Mutating a minibinder against a dioxygenase ferredoxin

The target was the ferredoxin component of a naphthalene 1,2-dioxygenase/salicylate 5-hydroxylase system from Planctomycetota: MGEWVEVATVGECPPGTLLEAVVGESIVVVANVDGEFYALDGICAHQGGPLASGDLAGCTLTCPWHGWQYDIRTGRQLLSESICQTVYRARESGGTIQIEIPAPS

The starting binder had 93 residues: DEEEEIEAILLQLEFIRRYLREHPKDFPEDVLRELRKIHRIMVRVAREGSEEKRERLIRLFRKMVRYLKRNAKTKAIKRLYLRVKNFLERQLQ

The site on the target combined strand residues, including E20, V22 and I27, with loops carrying E25, G42 through P50, W65 and H66. Binder helix 1 lay against the target's Q47, P50 and W65, while helix 4 covered the strands and I43. All structures and outcomes here were computed, not measured. Each variant was made from, and compared with, the best design so far, called the template.

1. For this binder, F15Y was predicted to help binding greatly. Both rings packed against target P50 from helix 1, so the contacts did not explain the benefit of the added hydroxyl. Y15 entered the template.

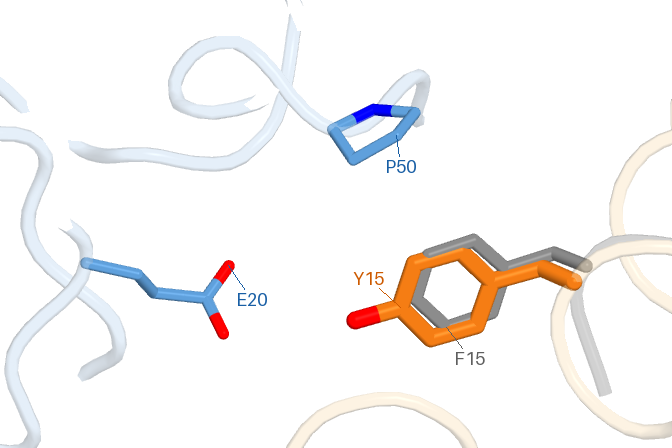
F15Y near target E20 and P50, with the old side chain gray, the new one orange and target residues blue. Dashes in these pictures mark polar contacts in a single prediction; the text counts only contacts that most of the models share.

2. The R79E variant, modelled with the target, seemed a much weaker binder. On helix 4, R79 had formed a salt bridge with target E20 and touched V22. The variant had no reliable pose, plausibly because two carboxylates now faced each other. R79 stayed.

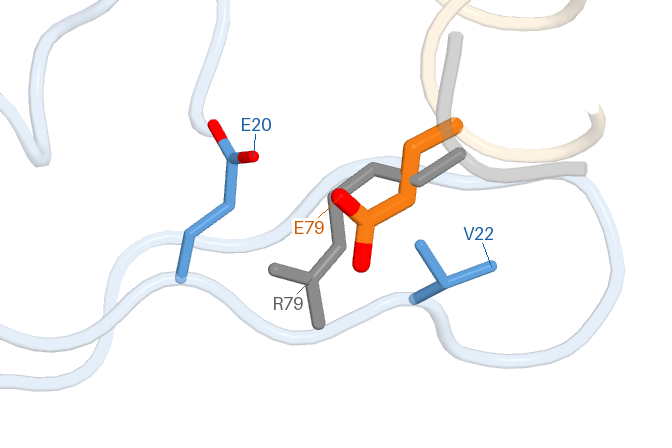
R79E beside target E20 and V22.

3. With E7T+Q12G, binding was expected to decrease sharply. In helix 1, E7 had hydrogen-bonded to target H66, and Q12 had rested on target W65. The variant could not be placed confidently; lost contacts or a helix loosened by glycine could have been responsible.

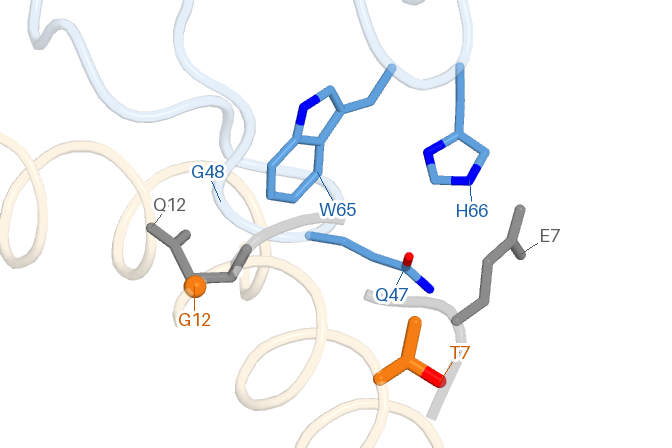
E7T+Q12G laid onto the template's pose, with target Q47, W65 and H66.

4. When L82W+R83G went into helix 4, predicted affinity fell steeply. L82 had contacted target V22, E25 and I27, while R83 had paired with target E20 and lain across I27 and P50. With added bulk beside a deleted side chain, no dependable pose emerged.

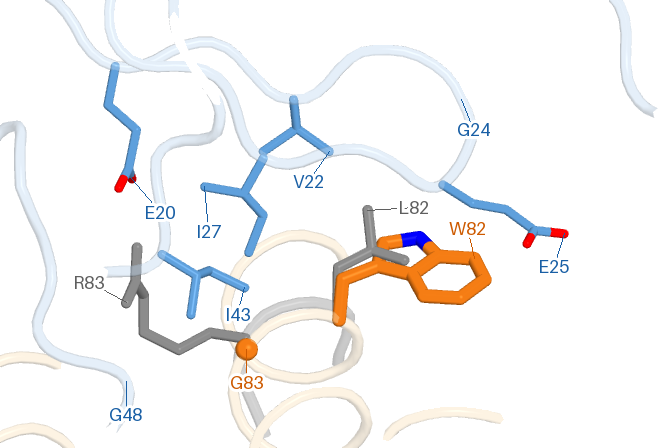
L82W+R83G near target E20, V22, E25 and I27.

5. For R83L alone, predicted binding went sharply downward. Leucine still touched target I27 but gave up P50 and the E20 salt bridge. New packing of binder R79 on E20 did not compensate, suggesting that position 83 needed arginine's charge or reach.

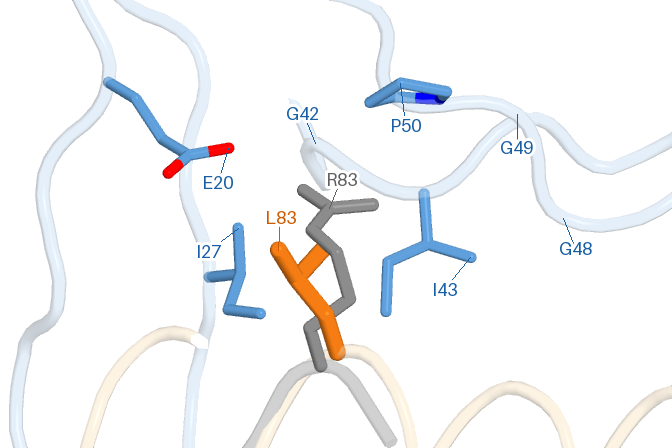
R83L with target E20, I27 and P50.

6. A8M+Q91R was predicted to hinder binding. Both positions kept their packing on target Q47, and R91, on helix 4, traded target G48 for hydrogen bonds to the C44 and A45 backbone. Binder R83 lost target I27, however, which may have offset the new bonds.

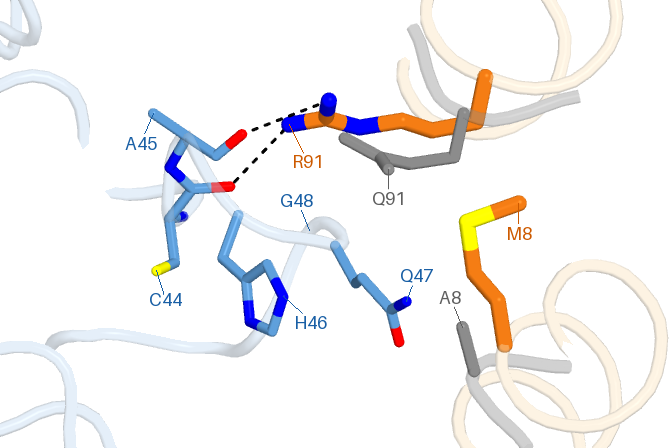
A8M+Q91R around target C44, A45 and Q47.

7. In the modelled complex, L82F+R90F appeared to be a weaker binder. F82 kept leucine's partners, but F90 lost arginine's salt bridge to target D41 and its contact with I43. Binder R83 again left target I27. Neither mutation could be blamed alone.

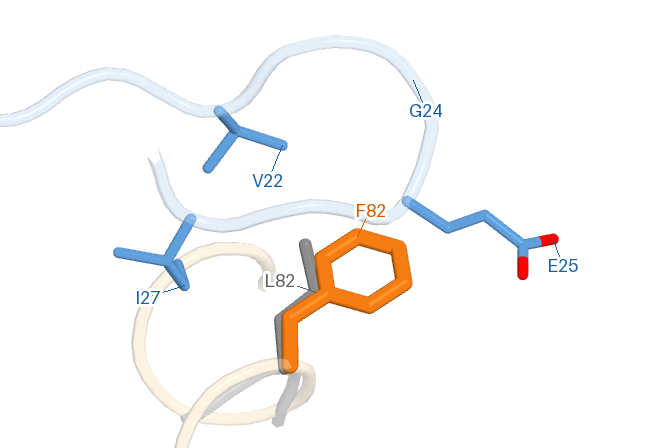
L82F against target V22, E25 and I27.

8. Binding was expected to decrease with Y81L+L82V. Position 81 lost a marginal contact with target E25, while V82 added target S26, and binder K85 and N86 gained polar contacts with E25. These gains left the decline unexplained, although valine suits a helix less well than leucine.

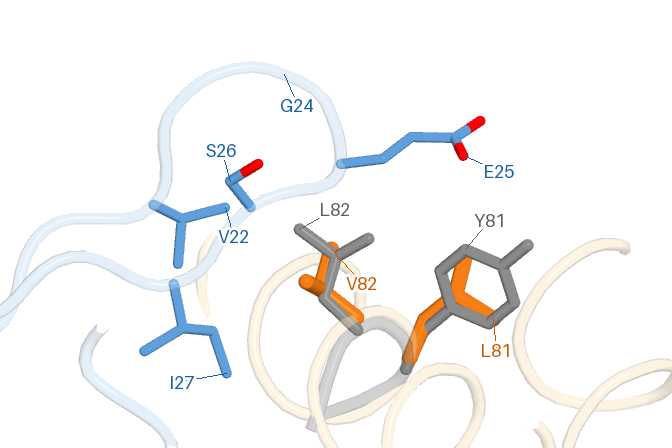
Y81L+L82V near target V22, E25, S26 and I27.

9. Putting Q12R+N86F into the binder raised predicted affinity. R12 stayed on target W65 and added hydrogen bonds to the backbone and side chain of Q47. F86 covered target G48 as well as I43, plausibly because glycine leaves backbone exposed for a ring to lie on. Binder Y15 gained target W65 and binder K78 gained target V22 and G24, while binder L82 and R90 lost contacts. Both mutations joined the template.

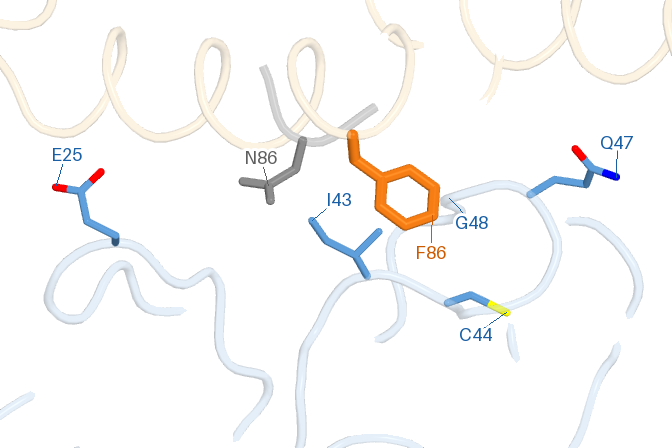
N86F beside target I43, Q47 and G48.

10. The predicted direction for R12M+R83K was steeply downward. M12 retained target W65 but could not replace the Q47 hydrogen bonds. K83 kept target E20 and I27 but lost P50 and a bond to the G48 backbone. Preserving the salt bridge was apparently not enough in this pair.

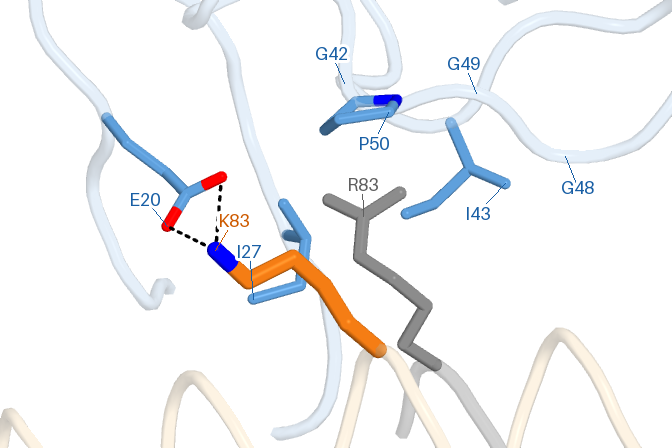
R83K with target E20, I27, G48 and P50.

11. I6M was predicted to hinder binding severely. Neither side chain at this helix 1 position held a lasting contact with the target, so the interface offered no explanation. Disturbed packing within the binder was one possibility.

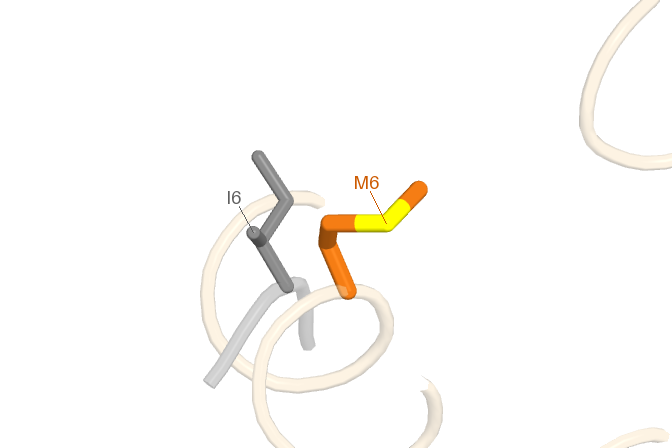
I6M, with no target residue close enough to draw.

12. The modelled L82M+F87M variant looked a far weaker binder. L82 had lain along target E25, S26 and I27, and F87 against target G48 and W65. No trustworthy pose was found, perhaps because flexible methionines fitted these surfaces less snugly.

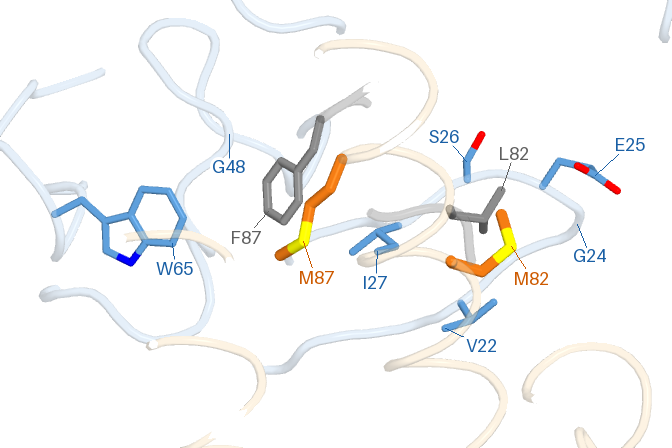
L82M+F87M near target E25, I27, G48 and W65.

13. With Y81R+L82S, binding was expected to drop far below the template's. R81 only grazed target E25. S82 hydrogen-bonded to the E25 backbone and kept I27, but packed less widely, and binder K78 lost target V22, G24 and E25. A small polar residue seemed a poor substitute here, though it was not tested alone.

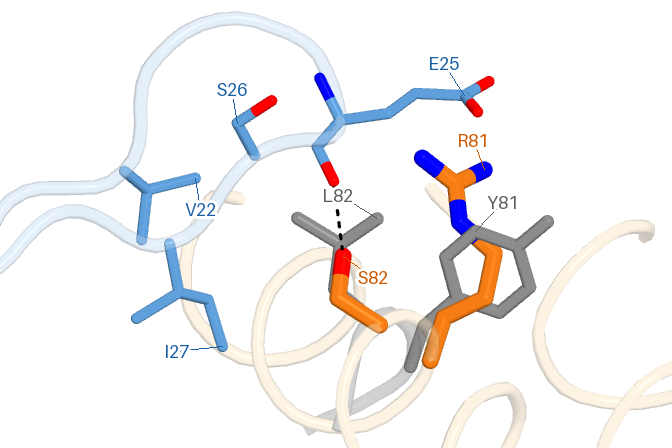
Y81R+L82S beside target E25, S26 and I27.

14. When G49P+E89K went into the binder, predicted affinity rose. Neither loop position 49 nor helix 4 position 89 engaged the target steadily, before or after, so contacts did not account for this. Proline may have stiffened the loop, or lysine may have complemented the acidic target from a distance. Both were carried forward.

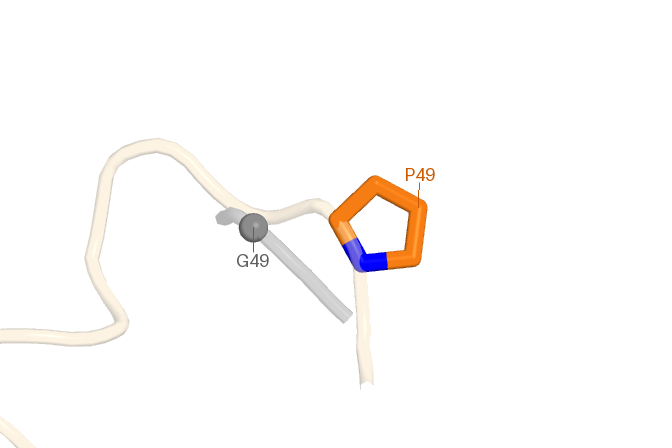
Binder mutation G49P, with no target residue within drawing range.

15. R12A+F87A sent predicted binding sharply downward. Neither alanine held on to the target, whereas the larger side chains had together covered its Q47, G48 and W65. Binder E7 and L11 picked up Q47, apparently too little to replace them.

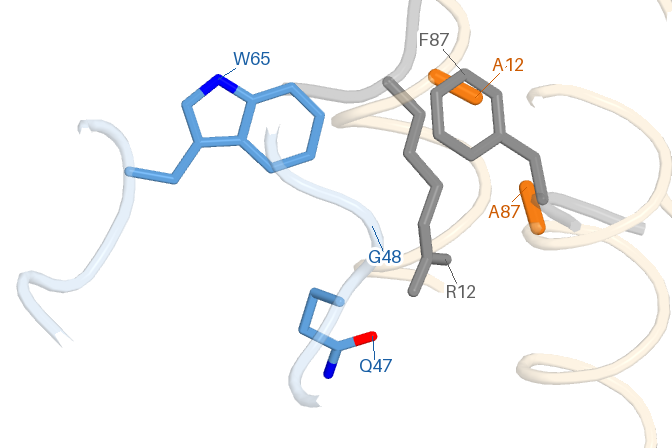
R12A+F87A facing target Q47, G48 and W65.

16. For this binder, R12Q+R79Q was predicted to hinder binding greatly. Q12 kept target W65 without the Q47 bonds, and Q79 kept target V22 but reduced the E20 salt bridge to a hydrogen bond. Since their packing survived, the arginines' charged tips probably mattered.

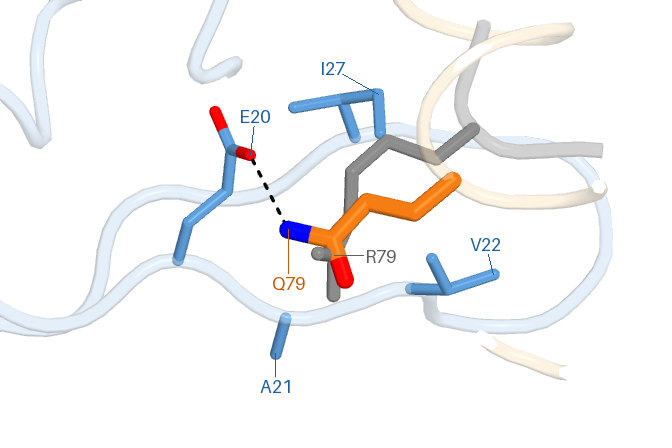
R79Q beside target E20 and V22.

17. Modelled in complex, E7S+R12I seemed a much weaker binder. S7 no longer reached target H66, and I12 touched target W65 without bonding to Q47. Binder R83 also lost its bonds to the target's G48 and G49 backbone. New salt bridges from binder K85 and R90 did not rescue the variant.

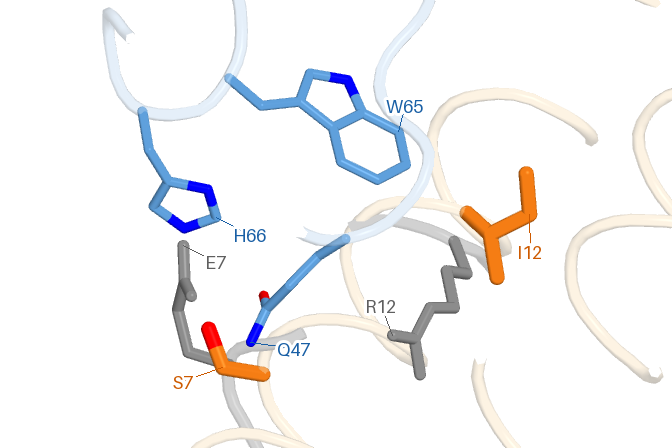
E7S+R12I near target Q47, W65 and H66.

18. With Y15W+F86Y, binding was expected to decrease. W15 still met target P50 and W65, and Y86 still met target I43 and G48. However, binder F87 lost target G48 and W65, and binder R83 its bond to target G49, suggesting that the larger side chains displaced their neighbours.

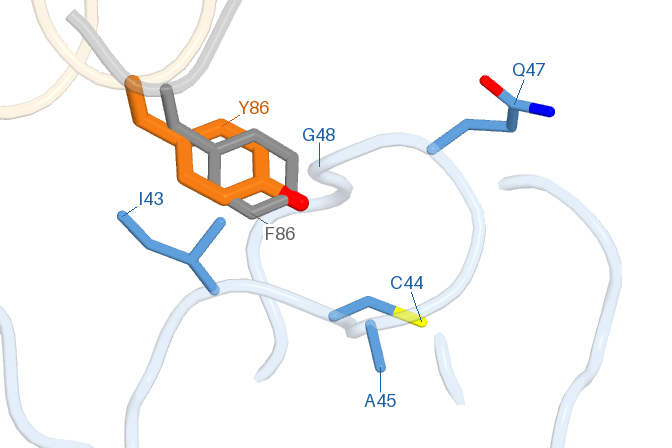
F86Y against target I43, Q47 and G48.

The best design was variant 14, which carried Q12R+F15Y+G49P+N86F+E89K and was predicted to bind far better than the start: DEEEEIEAILLRLEYIRRYLREHPKDFPEDVLRELRKIHRIMVRVAREPSEEKRERLIRLFRKMVRYLKRNAKTKAIKRLYLRVKFFLKRQLQ

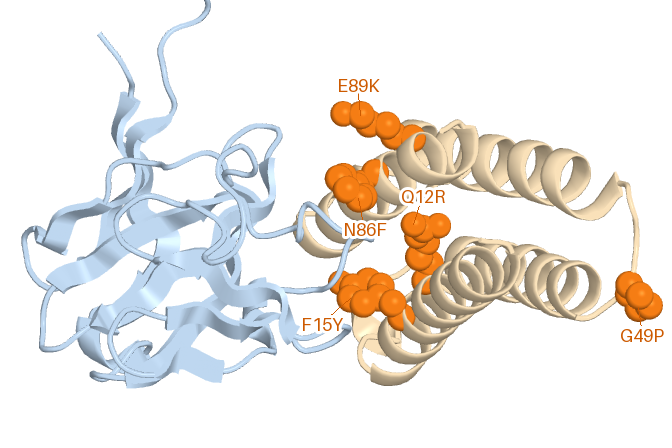
The final complex, with the target pale blue, the binder pale orange and side chains differing from the start as orange spheres.

On binder helix 4, the predictions favored arginines at 79 and 83, both paired with target E20, with R83 also bonding to the target's G48 and G49 backbone. Around them, binder K78 and L82 covered the target's V22 to I27 stretch, and phenylalanines at 86 and 87 covered its I43, G48 and W65. On helix 1, they favored tyrosine at 15 against target P50 and W65, arginine at 12 bonding to target Q47, and glutamate at 7 reaching target H66. Away from the interface, they favored keeping I6 and adding P49 with K89.

The clearest changes to avoid were an acid at 79, leucine at 83 and methionine at 6. Every replacement of E7, R12, L82 or F87 also lowered predicted binding, though always alongside a second mutation. Extra contacts at the rim did not make up for losing the central arginines' interactions.